User: What chemical problem does this site pose?

Expert: The target, a helix-turn-helix domain-containing protein from Verrucomicrobiota, mixes greasy helical side chains with serine-rich loops and arginines. A nanobody must cover the nonpolar parts while satisfying the polar groups between them.

User: Here is the target: METSLSTESKPKLVDANGLLEVLFDKSSRPSVRWVRQMQAQRKIPYVKIGHLVRFDVEEVRQALSENCTVNPRRR

And the starting nanobody: QVQLQESGGGLVQAGGSLRLSCAASGSIDIIIIAGWYRQAPGKQREFVAISVALLTRYAGSVKGRFTISRDNAKNTVYLQMNSLEPEDTAVYYCNVLTEDGNYWGQGTQVTVSA

Backbone model:
């Protein structure tokens, strides 16, 4: 069995609401629907256990900064 | 729909500073992600800076000299450009992501003379 549920170092696994509260000020905080869109577009990492979805806050923060830049190759 | 208007560009001598502003108007809810890109004549548009999730990231060529910031209450994004070099000459575009879509400004010219 390969588990990707957690690590012991620094990660804090949260649900979508917890993710949003940590990552965004209220003035820039999107909805849970937006989080689901980012999951569907494979722009953020997540851990899935059956129907449950959890997020490592720092991995998501890093992924957003890297995956949401516009690709200059297309021009 | 959202309209973006950049301002603050112009001509400046090497070593100088400029601050670009990008004001968002129209049917805006919130700005989730803000970014700056630039395009020099004959070159591809390139990434400059991004602000998302309380994190900022910069292209290596501008790191330490440029700072992205924003005022979410005014729906305005800024780029502070210090220690400007002739290689920074380009049209600068702001880019904004909201829940409704991804939007671009028309661009503002920055010209840095030696």

How are substitutions judged?

Expert: Each mutant is compared with the best design so far. All structures and binding outcomes are computational estimates, and none has been measured. Numbering is sequential along each chain, not by antibody convention, and substitutions are always in the binder.

User: What about I30V in CDR1 with E99N in CDR3?

Expert: The mutant scores below the starting design. I30 lies against target S28, R29 and P30, while E99 hydrogen-bonds to target S31 and touches P30 and W34. With both shortened, no reliable binding arrangement emerges, and neither substitution can be singled out.

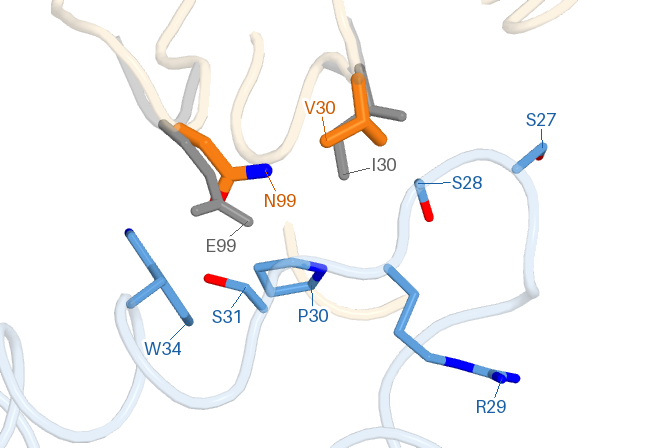
I30V and E99N near target P30, S31 and W34, with old side chains gray, new ones orange and target residues blue. The close-ups each come from a single predicted structure, whose polar contacts are dashed; only those that persist from model to model count as bonds in the text.

User: And I30W with N95I in CDR3?

Expert: This pair comes out behind in the prediction, with its placement uncertain. Tryptophan may be too bulky for the target's S28–P30 loop, though N95, which grazes target V70, changes too.

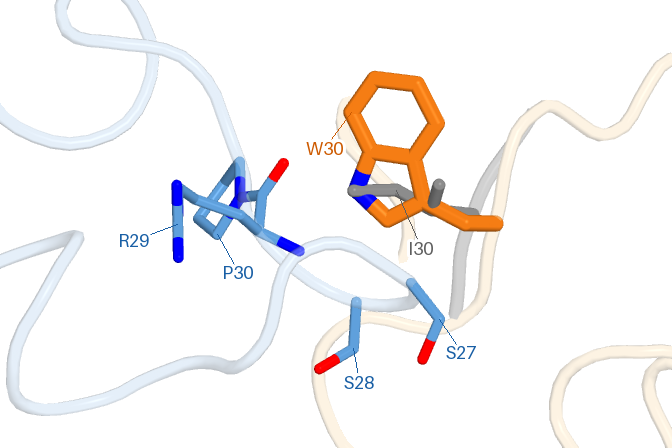
I30W beside target S28, R29 and P30.

User: What does R57I do in CDR2?

Expert: It is expected to give a weaker binder, and no dependable complex is modelled. R57 touches target S65 and hydrogen-bonds to its backbone. Isoleucine's side chain cannot make that bond, which may explain the loss.

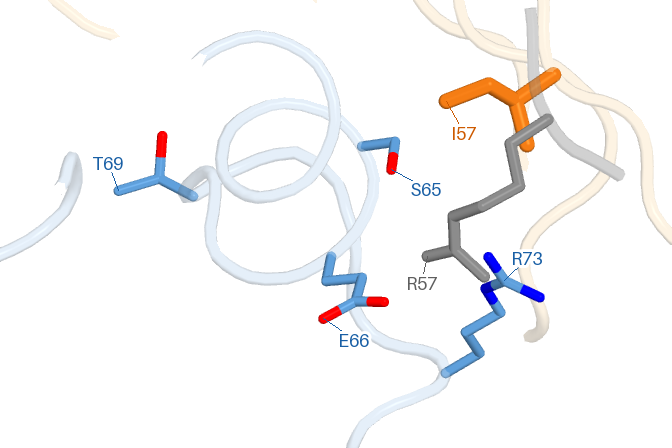
R57I near target S65 and E66.

User: A53Y with R57H, both in CDR2?

Expert: The mutant scores below the start. A53 nestles against target L23 and F24, with a backbone hydrogen bond to R61. Tyrosine could crowd that spot and histidine might not reach target S65, but the geometry is too uncertain to tell.

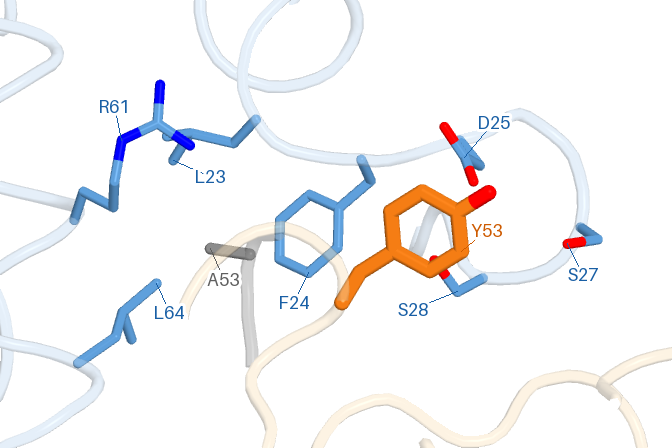
A53Y, laid onto the earlier design's pose, near target L23, F24 and R61.

User: I32F in CDR1 with L55N in CDR2?

Expert: Together they come out behind in the prediction, without a settled position. I32 meets the target's nonpolar F24, P30 and W34, and L55 leans on target R61. An oversized ring or the loss of leucine's greasy surface could be responsible.

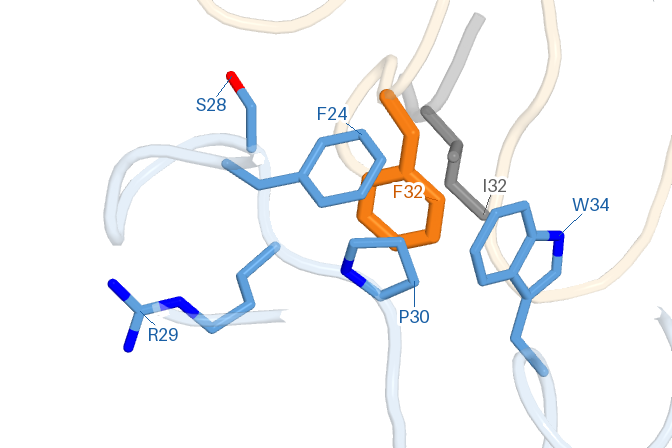
I32F beside target F24, P30 and W34.

User: And I32F with L54Y in CDR2?

Expert: This mutant also scores below the start and cannot be placed reliably. L54 ordinarily touches target L23. Appearing in both pairs makes I32F suspect, but it is never tested alone.

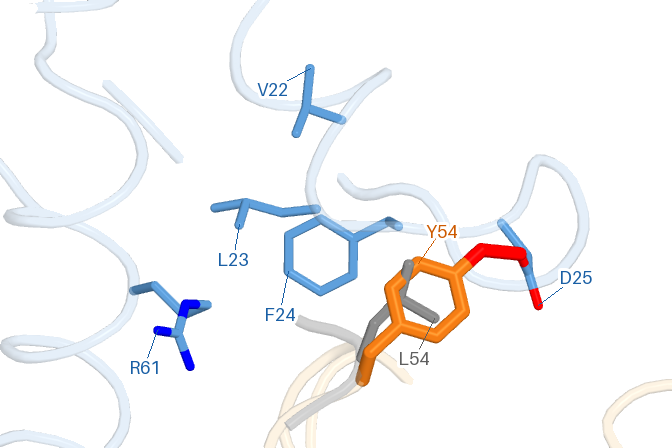
L54Y near target L23 and R61.

User: L54G with L97E in CDR3?

Expert: This comes out ahead in the prediction and becomes the best design so far. G54 only brushes target L23 and R61, while E97 hydrogen-bonds to target W34, which leucine merely grazed. Binder I33 gains contact with W34, and E99 with target S31. The new bond or glycine's flexibility could be helping.

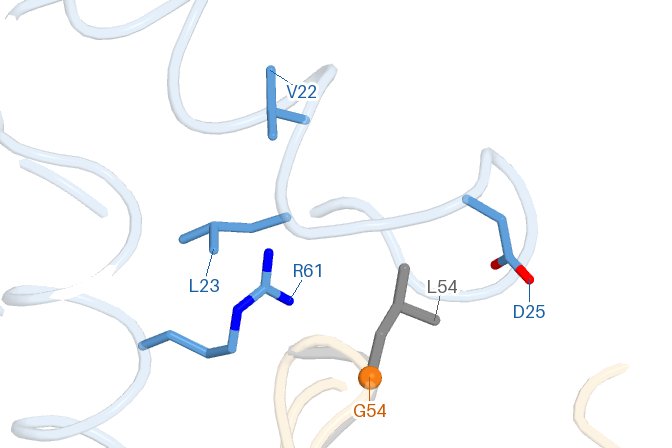
L54G near target L23 and R61.

User: From there, I30V with E97G?

Expert: The mutant is expected to be a stronger binder, and both substitutions carry forward. V30 shifts to target S27 and S28. G97 makes no lasting contact, so the bond from E97 appears dispensable. Binder E99 trades target P30 for R33 and a hydrogen bond to W34's backbone, while binder I33 leaves W34. I30V has now featured in both a loss and a gain, so context seems to matter.

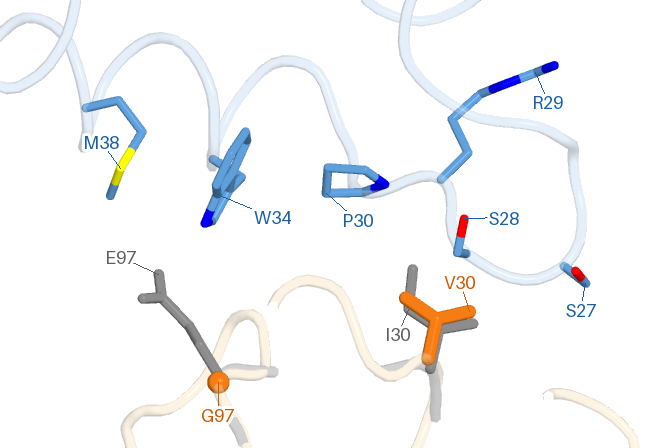
I30V and E97G near target S27, S28 and W34.

User: V30S with E99A?

Expert: This scores far below the best design so far, and no credible complex emerges. Alanine cannot reproduce E99's side-chain hydrogen bonds to target S31 and W34 or its salt bridge with R33. Serine also removes nonpolar surface beside target S27 and S28.

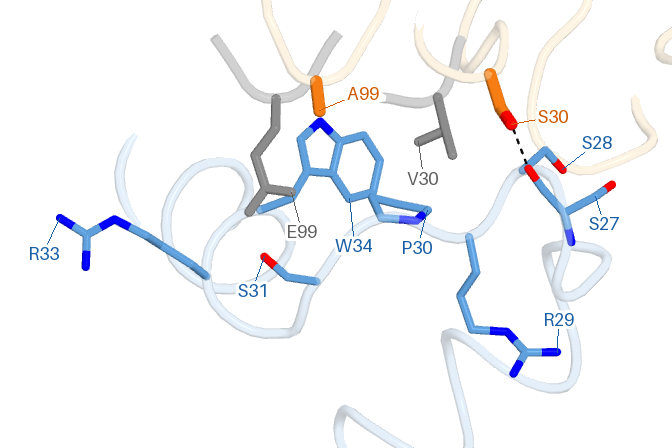
E99A and V30S near target S28, S31, R33 and W34.

User: I50L with L55P, both in CDR2?

Expert: The pair comes out behind in the prediction. L50 keeps target C68 but swaps T69 for S65, while P55 keeps target R61 and loses S65. Binder R57 gains a hydrogen bond to T69, but binder V30, V52 and E99 each lose a contact. Altered branching or proline's rigidity may disturb the fit.

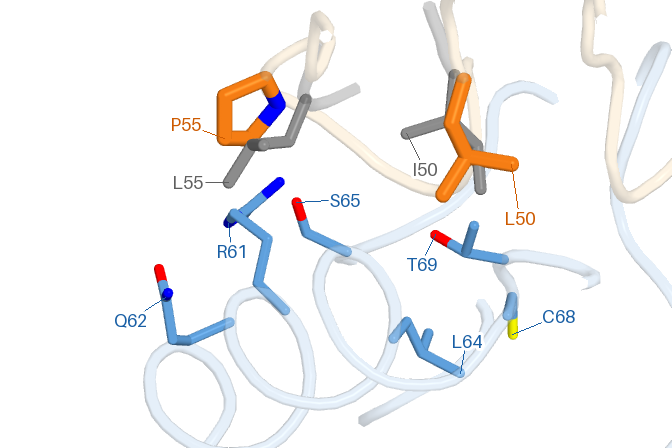
I50L and L55P near target R61, S65, C68 and T69.

User: V52W with R57Y in the same loop?

Expert: The mutant is expected to be a much weaker binder, with no trustworthy placement. V52 sits against target L64 and S65, whereas R57 now only skims S65 and E66. Two large rings may crowd this helix.

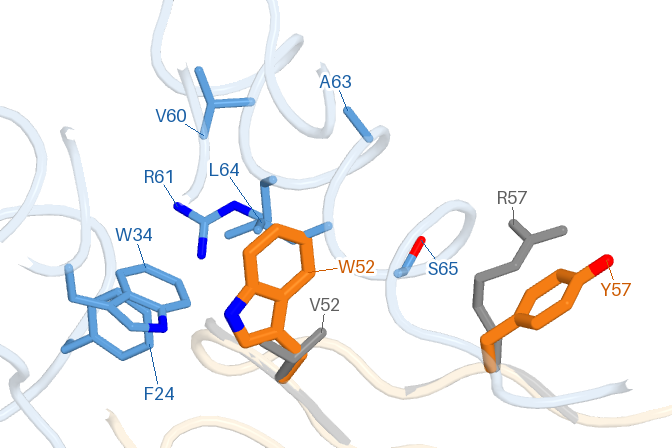
V52W and R57Y, laid onto the earlier design's pose, near target R61, L64 and S65.

User: What about V30S alone?

Expert: It scores below the best design so far. S30 keeps target S28 but loses S27, binder N72 loses its hydrogen bond to S27, and E99 loosens from target R33. Valine seems to support neighboring contacts. The steeper drop with E99A suggests that alanine adds its own penalty.

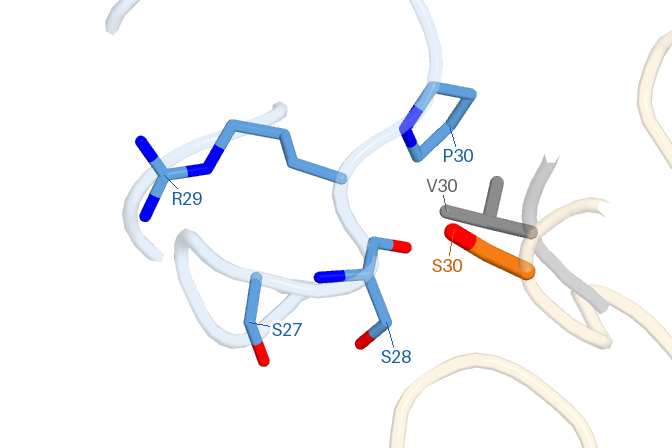
V30S beside target S27 and S28.

User: I32V with E99S?

Expert: This mutant comes out behind in the prediction. V32 retains target F24, P30 and W34, but S99 loses glutamate's hydrogen bonds and salt bridge, only brushing target P30, S31, W34 and Q37. Serine's short reach is a plausible cause, though I32V may contribute.

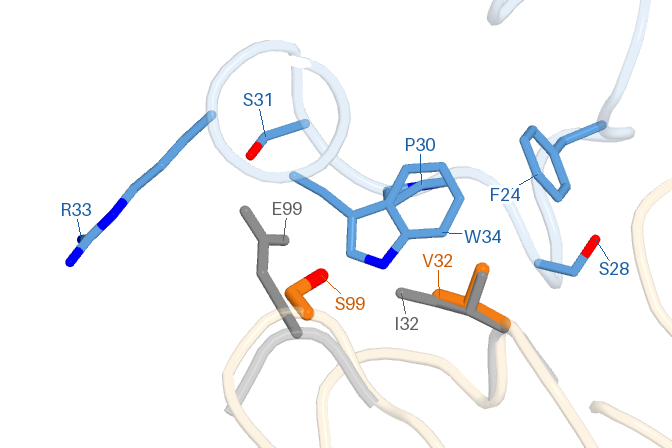
E99S and I32V near target F24, S31, R33 and W34.

User: And I32M?

Expert: It scores far below the best design so far and leaves the binding arrangement unresolved. Methionine is nonpolar too, so the target's F24, P30 and W34 patch probably needs isoleucine's compact, branched shape as well as its greasiness.

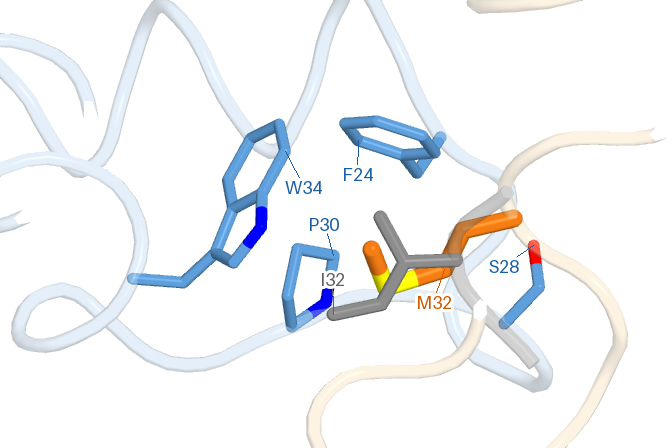
I32M beside target F24, P30 and W34.

User: E99N by itself?

Expert: It comes out ahead in the prediction and becomes the best design so far. N99 keeps the hydrogen bonds to target S31's side chain and backbone but gives up R33 and W34. Binder I33 regains W34, while V30 loses target S27. The salt bridge thus appears unnecessary. E99N with I30V fell behind on the starting sequence, so the glycines at binder positions 54 and 97 seem to change what is tolerated.

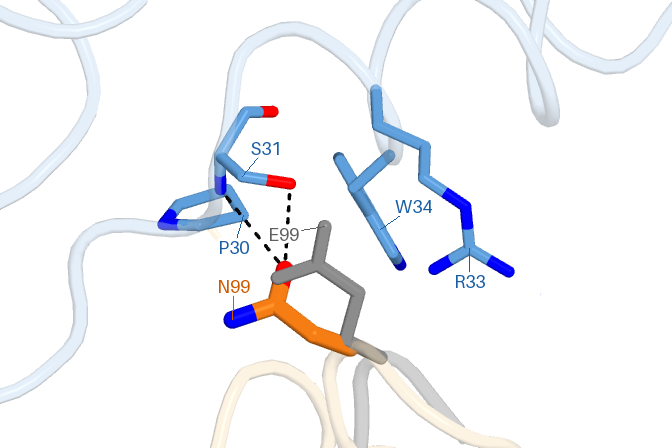
E99N near target S31, R33 and W34.

User: G54D with R57F?

Expert: The mutant is expected to be a far weaker binder. D54 forms a salt bridge with target R61 where glycine only skimmed L23, and F57 settles against target S65. However, the nanobody shifts: A53 loses its backbone bond to R61, V52 leaves S65 and I33 leaves W34. The new contacts apparently do not repay those losses.

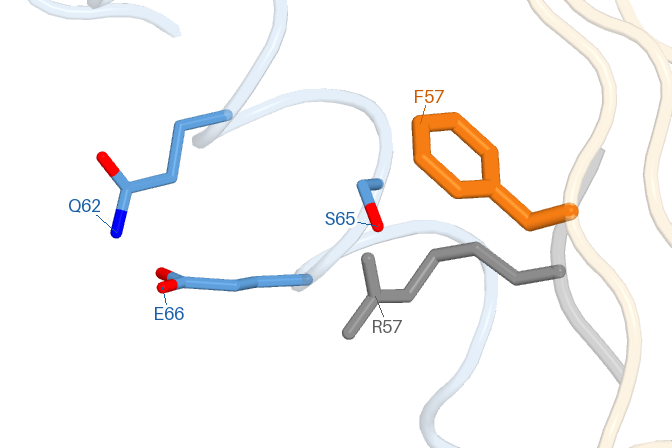
R57F near target Q62, S65 and E66.

User: What about I31P in CDR1?

Expert: It scores far below the best design so far, with no reliable placement. I31 only grazes target S28, so contacts do not explain this. Proline may distort the loop that positions binder V30 and I32.

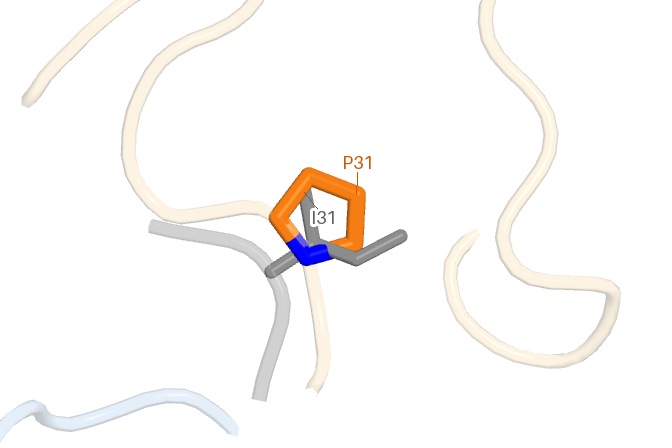
I31P, with no target residue close enough to be drawn.

User: Which design is best overall?

Expert: The one carrying I30V, L54G, L97G and E99N. It comes out far ahead of the start in the prediction, with a moderately confident interface.

Its sequence is: QVQLQESGGGLVQAGGSLRLSCAASGSIDVIIIAGWYRQAPGKQREFVAISVAGLTRYAGSVKGRFTISRDNAKNTVYLQMNSLEPEDTAVYYCNVGTNDGNYWGQGTQVTVSA

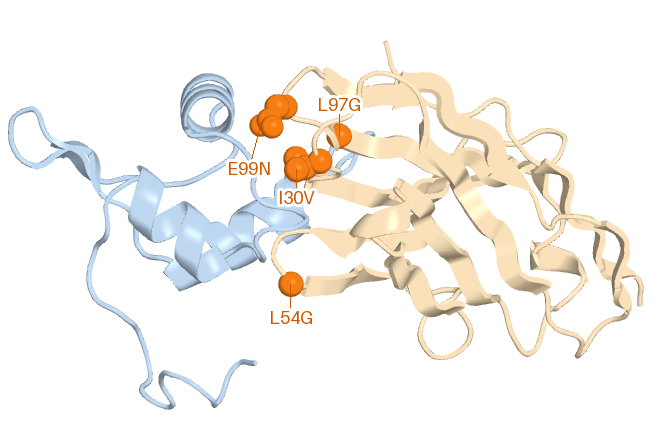
The whole final complex, with the target pale blue, the binder pale orange and side chains that differ from the start as orange spheres.

User: So what does this target want from a binder?

Expert: The predictions favor compact nonpolar side chains: binder V30 against target S28 and R29, I32 against F24, P30 and W34, and I33 against W34 and C68. In CDR2, A53 meets target L23 and F24 and bonds to R61 through its backbone, while I50, V52 and L55 cover the stretch from target R61 to T69.

Polar anchors complete the modelled interface. Binder N99 hydrogen-bonds to target S31, N72 to S27, and Y37 to V70's backbone, with framework F47 and W104 touching target T69 and V70. Glycine suffices at binder positions 54 and 97, and every mutant replacing binder R57 falls behind.

The predictions argue against serine at binder position 30, methionine at 32 and proline at 31. Paired substitutions also caution against new aromatic rings in CDR1 and CDR2, and against alanine or serine at 99. Overall, they favor a close fit and well-placed hydrogen bonds over added bulk or salt bridges.